# Editing an antibody Fv against a putative Se/S carrier protein-like domain

Target, a putative Se/S carrier protein-like domain-containing protein from the Terrabacteria group (possibly one domain of it): MRAKRPTLVITFPTTTAALSWERQCMERKVPGRLIPVPVTITADCGLAWAMPLAERGRLSEMDGPYSALFEMEL

Starting antibody Fv: VH: QVQLQESGPGLVKPSETLSLTCAVSGHPITRGASWGWIRQPPGRGLEWIGSIFYTGYTYTNPSLKSRATISVDTSKNQFSLKLNSVTAADTAVYYCARFDLAKGAFDYWGQGTLVTVSS VL: DIQLTQSPSFLSASVGDRVTIICRASQGIFSFLAWYQQKPGKAPKLLIYAASSLQSGVPSRFSGSGSGTEFTLTISSLQPEDFATYYCQQGLTPEATFGQGTKVEIK

The site centred on the target stretch from Arg56 to Glu71, which ran from a helix through a loop into a strand. Broadly, the heavy chain covered the helix and loop, and the light chain met the strand. Numbering is sequential along each chain. Antibody residues are marked heavy or light, and unmarked residues are the target's.

Every structure and effect described here was computed, not measured. Each variant was built on the current lead, initially the starting Fv, and compared with it.

## Light F32V

Predicted affinity decreased with light F32V. In CDR-L1, light Phe32 had rested against Leu8, Arg56, Leu69 and Glu71, whereas valine only grazed Arg56 and Glu71. The short side chain probably could not span this patch, leaving the two leucines less covered.

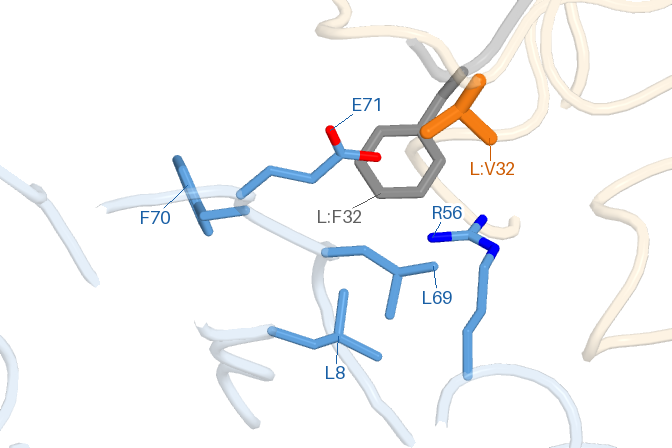
Light F32V near Leu8, Arg56, Leu69 and Glu71, with the old side chain gray, the new one orange and target residues blue. Each close-up shows one of several predicted models, with close polar atoms joined by dashes; the text counts only contacts that most of the models share.

## Heavy G104Y

Heavy G104Y brought a large decrease in predicted affinity. This CDR-H3 glycine had made no consistent target contact. Tyrosine reached Arg56, Leu59 and Leu69, but light Phe32 lost its contact with Arg56. The ring may have crowded a neighbour out, so the added contacts did not amount to a better fit.

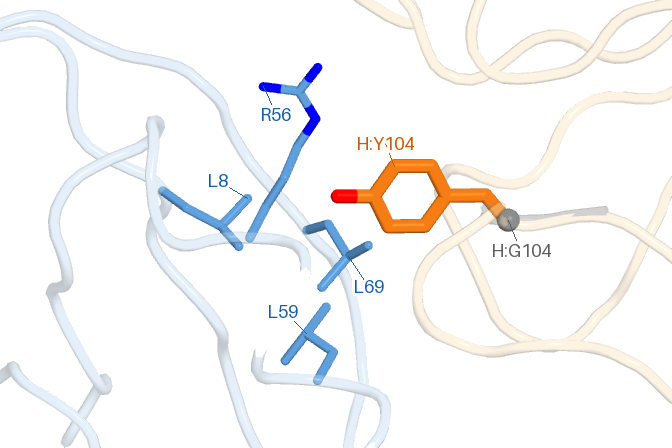
Heavy G104Y with Leu8, Arg56, Leu59 and Leu69.

## Heavy F53H + light G91L

Together, heavy F53H + light G91L decreased predicted affinity sharply. In CDR-H2, heavy Phe53 had lain against Gly64 and Tyr66. Histidine kept Gly64 and hydrogen-bonded to its backbone, but gave up Tyr66. In CDR-L3, light Leu91 added bulk while only brushing Tyr66 and Leu69. Lost aromatic packing or a poorly accommodated leucine could each be responsible.

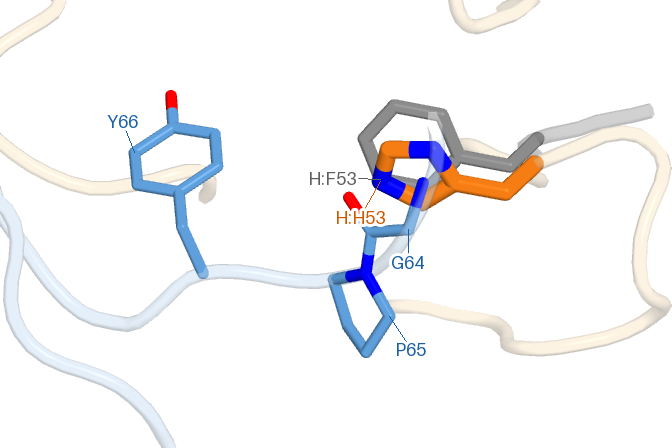
Heavy F53H beside Gly64, Pro65 and Tyr66.

## Light F30L

With light F30L, predicted affinity decreased greatly. Light Phe30 in CDR-L1 had packed against Phe70 and Glu71 on the strand. The variant could not be placed reliably on the target, so its contacts offered no explanation.

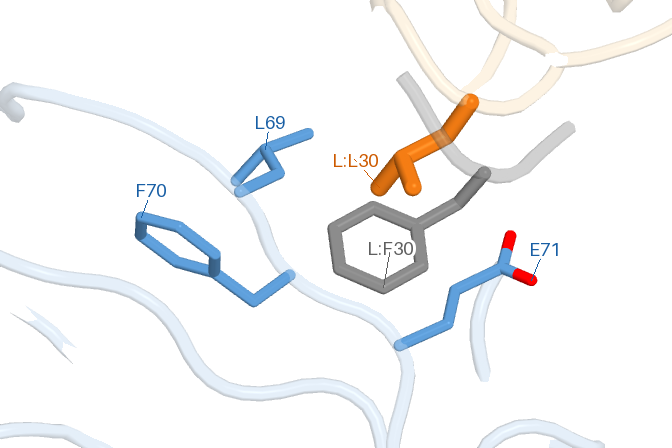
Light F30L with Leu69, Phe70 and Glu71.

## Heavy R31H

Heavy R31H left predicted affinity essentially unchanged. In CDR-H1, heavy Arg31 had packed on Glu61 and hydrogen-bonded to its backbone, while sitting close to the like charge of Arg28. Histidine made only glancing contact with Arg28 and Asp63, and heavy Gly32 gained a backbone hydrogen bond to Asp63. That bond and reduced repulsion may have offset the loss. The variant was not kept.

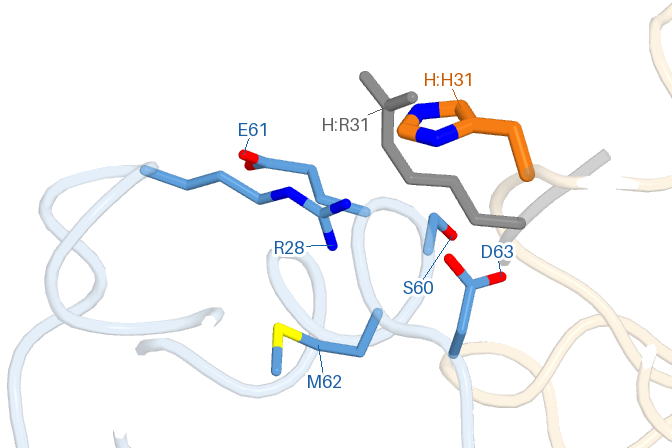
Heavy R31H near Arg28, Glu61, Met62 and Asp63.

## Heavy A102G

Predicted affinity held steady with heavy A102G. The CDR-H3 alanine had touched Gly57 and made a backbone hydrogen bond to Arg56, while glycine bonded to Ser60 instead. One bond to the helix replaced another, and the methyl group seemed to matter little. The current lead retained alanine.

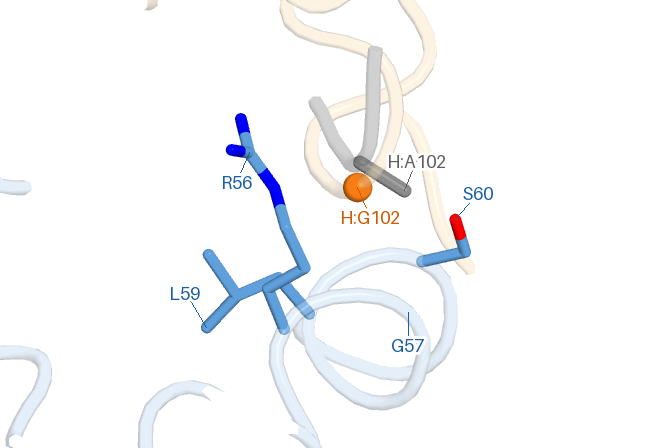
Heavy A102G alongside Arg56, Gly57, Leu59 and Ser60.

## Heavy R31L + light F30W

The pair heavy R31L + light F30W decreased predicted affinity. Heavy Leu31 lost the Glu61 contacts and scarcely reached Asp63. Light Trp30 preserved the packing on Phe70 and Glu71 and added a hydrogen bond to the Glu71 backbone. Leucine may have suited its charged surroundings poorly, but neither edit was tested alone.

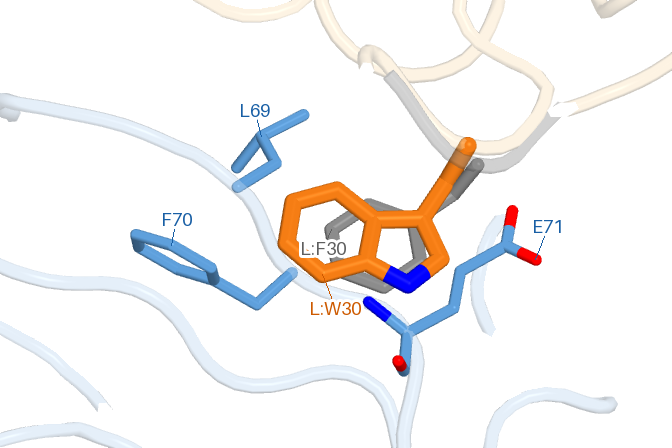
Light F30W with Leu69, Phe70 and Glu71.

## Heavy G104Q

Predicted affinity increased with heavy G104Q, and this variant became the current lead. Where glycine had offered no lasting contact, glutamine hydrogen-bonded to Tyr66 and packed against Leu69. Unlike the earlier tyrosine, a slim, flexible side chain could apparently enter this space and find a polar partner without displacing its neighbours.

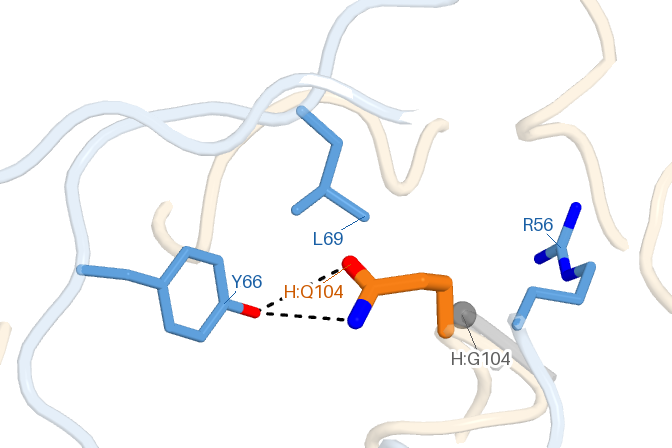
Heavy G104Q among Arg56, Tyr66 and Leu69.

## Light F32W

Light F32W increased predicted affinity and joined heavy G104Q in the current lead. Tryptophan kept the phenylalanine's packing on Arg56 and Leu69, dropped Glu71, and gained a hydrogen bond to the Leu69 backbone. Its indole offers a broad face plus an NH donor, which phenylalanine lacks. Taken with the valine result, this suggested that the patch rewarded a large ring, especially one able to bond to the strand.

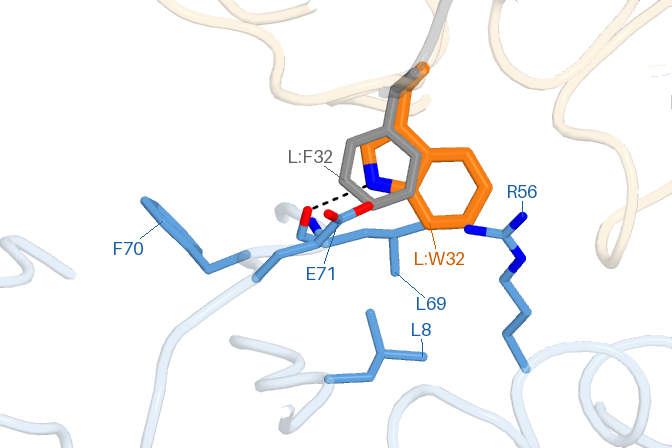
Light F32W with Leu8, Arg56, Leu69 and Glu71.

## Light F30I

A large decrease in predicted affinity followed light F30I. Isoleucine still packed on Phe70 and Glu71, but light Trp32 lost its bond to the Leu69 backbone. Farther away, heavy Gly32 lost its backbone bond with Met62, and heavy Arg31 no longer packed on Glu61. The edit may have shifted how the whole Fv sat, although the local contacts did not show why.

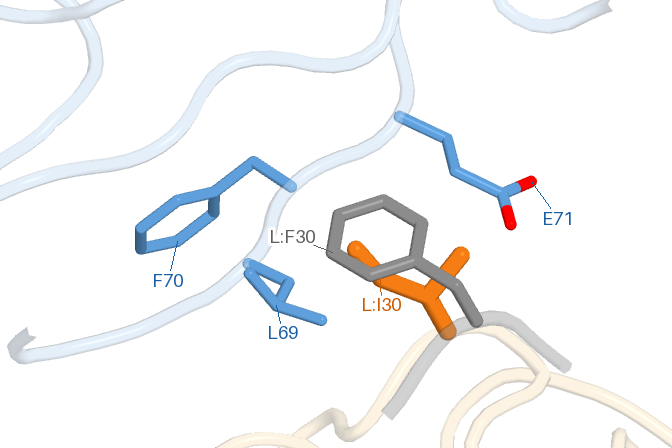
Light F30I against Leu69, Phe70 and Glu71.

## Heavy Y54S + light P94A

Combining heavy Y54S + light P94A increased predicted affinity, and both edits entered the current lead. In CDR-H2, heavy Tyr54 had packed on Asp63. Serine hardly reached it, and heavy Arg31 now formed a salt bridge with that aspartate. In CDR-L3, light Ala94 exchanged proline's packing on Tyr66 and Ser67 for a backbone-to-backbone hydrogen bond with Ser67.

Removing the tyrosine plausibly made room for the arginine, and alanine has the backbone NH that proline lacks. Either change, or both, could have produced the gain.

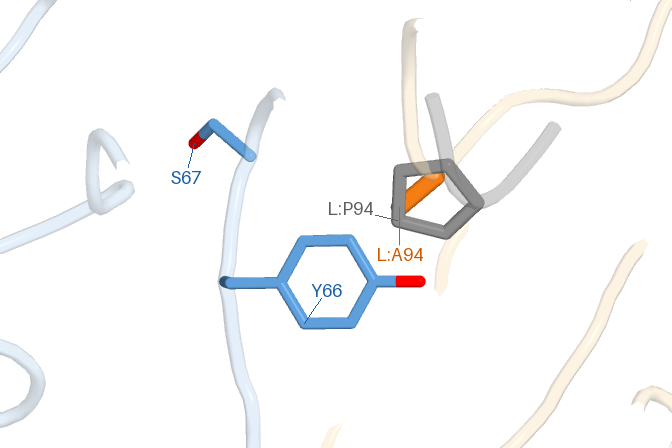
Light P94A next to Tyr66 and Ser67.

## Heavy F53L

Heavy F53L made no appreciable difference to predicted affinity and was not adopted. Phenylalanine had covered Gly64, Pro65 and Tyr66, whereas leucine covered Asp63, Gly64 and Pro65. Nonpolar packing on the loop seemed sufficient without a ring. The heavy Arg31 salt bridge also disappeared, which cautioned against crediting it with too much.

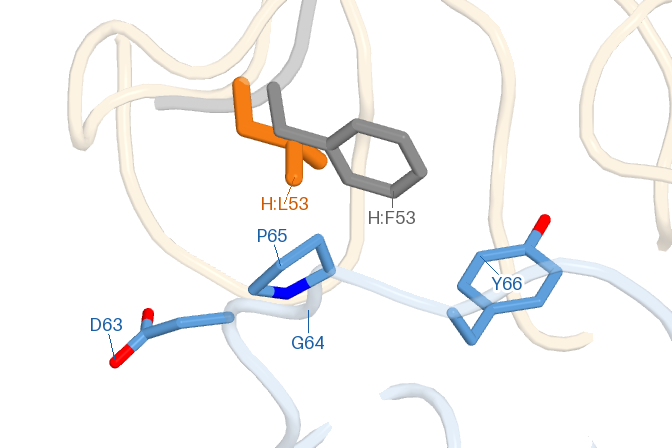
Heavy F53L over Asp63, Gly64, Pro65 and Tyr66.

## Light A94M

Predicted affinity decreased when light A94M was introduced. Methionine kept the backbone bond with Ser67 and added packing on Tyr66. However, heavy Tyr59 lost its hydrogen bond to Ser67, and heavy Arg31 lost its salt bridge. The longer side chain probably disturbed the fit around Ser67 more than its packing helped.

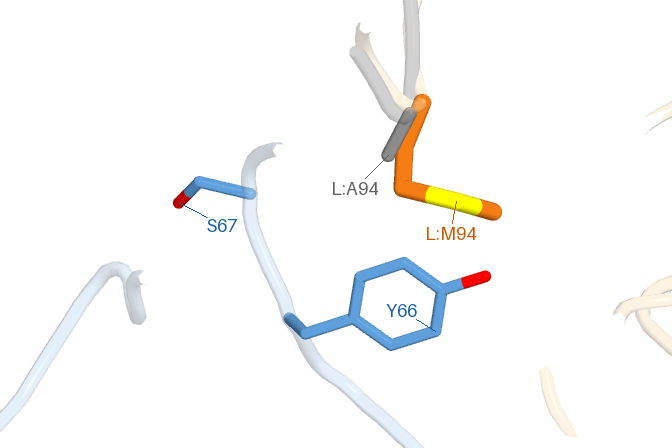
Light A94M beside Tyr66 and Ser67.

## Light F30T

With light F30T, predicted affinity stayed about level, and the current lead kept phenylalanine. Threonine touched Glu71 but not Phe70. Its neighbours appeared to compensate: light Leu92 reached Phe70, light Trp32 packed on Glu71, and light Ser31 hydrogen-bonded to Glu71. A ring was therefore not essential here, though the contacts did not settle why threonine fared so much better than leucine or isoleucine.

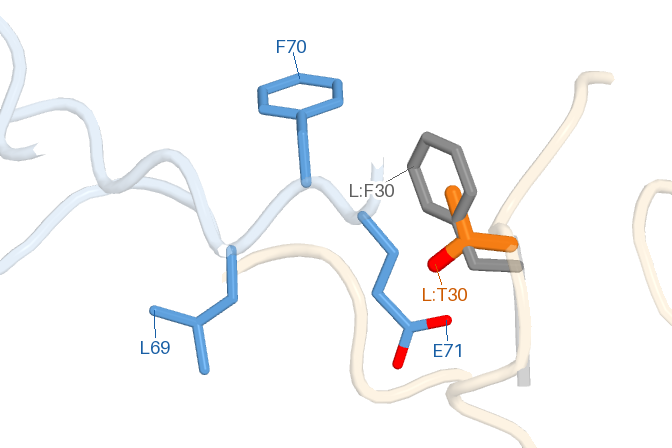
Light F30T with Leu69, Phe70 and Glu71.

## Heavy Q104W

Heavy Q104W decreased predicted affinity by a wide margin. Tryptophan packed on Leu59 and Leu69 but gave up the glutamine's hydrogen bond to Tyr66. Light Trp32 bonded to Glu71 instead of the Leu69 backbone, and the heavy Arg31 salt bridge was lost. As with tyrosine here, a bulky ring seemed to push the neighbouring light-chain aromatic out of position.

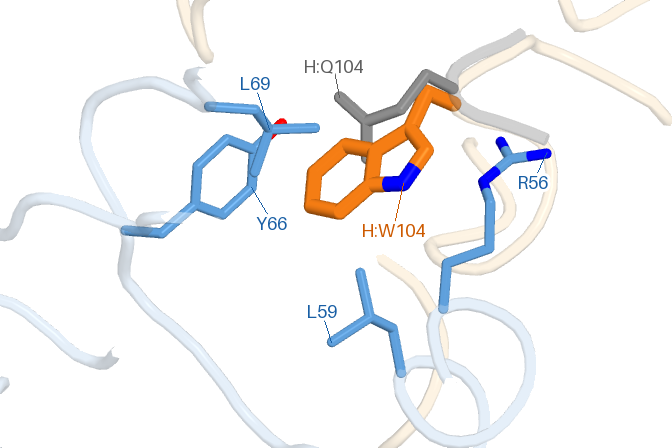
Heavy Q104W among Arg56, Leu59, Tyr66 and Leu69.

## The resulting design

The best design carried heavy Y54S + heavy G104Q + light F32W + light P94A. Its predicted affinity was far higher than that of the starting Fv, and its interface was modelled with confidence.

Final sequence: VH: QVQLQESGPGLVKPSETLSLTCAVSGHPITRGASWGWIRQPPGRGLEWIGSIFSTGYTYTNPSLKSRATISVDTSKNQFSLKLNSVTAADTAVYYCARFDLAKQAFDYWGQGTLVTVSS VL: DIQLTQSPSFLSASVGDRVTIICRASQGIFSWLAWYQQKPGKAPKLLIYAASSLQSGVPSRFSGSGSGTEFTLTISSLQPEDFATYYCQQGLTAEATFGQGTKVEIK

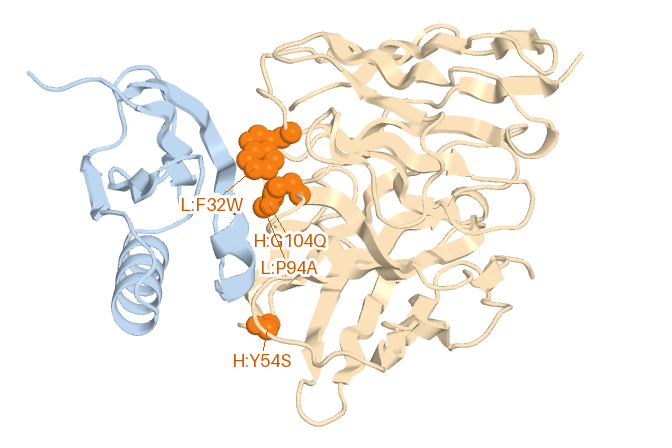
The whole final complex, with the target pale blue, the binder pale orange and side chains that differ from the start as orange spheres.

## What this target wants from a binder

The predictions favored a binder that covered Tyr66 and Leu69 while hydrogen-bonding to the exposed target backbone. Light 32 did best with a large aromatic donor, tryptophan, and heavy 104 with a slim polar side chain, glutamine. Backbone bonds ran from light Leu92 to Leu69, light Ala94 to Ser67 and heavy Gly32 to Met62. Heavy Tyr57 on Pro13 and Pro65, heavy Tyr59 on Tyr66 and Ser67, and heavy Leu101 on Leu59 and Tyr66 also supported the interface, but were never varied.

Small residues at heavy 54 and light 94 were favored as a pair, with heavy Arg31 reaching Asp63. Heavy 53 accepted nonpolar phenylalanine or leucine, and light 30 accepted phenylalanine or threonine.

The predictions argued against bulky rings at heavy 104, valine at light 32, methionine at light 94, and leucine or isoleucine at light 30. Heavy F53H + light G91L and heavy R31L + light F30W were disfavored as pairs. Extra packing tended to help only when the surrounding contacts survived it.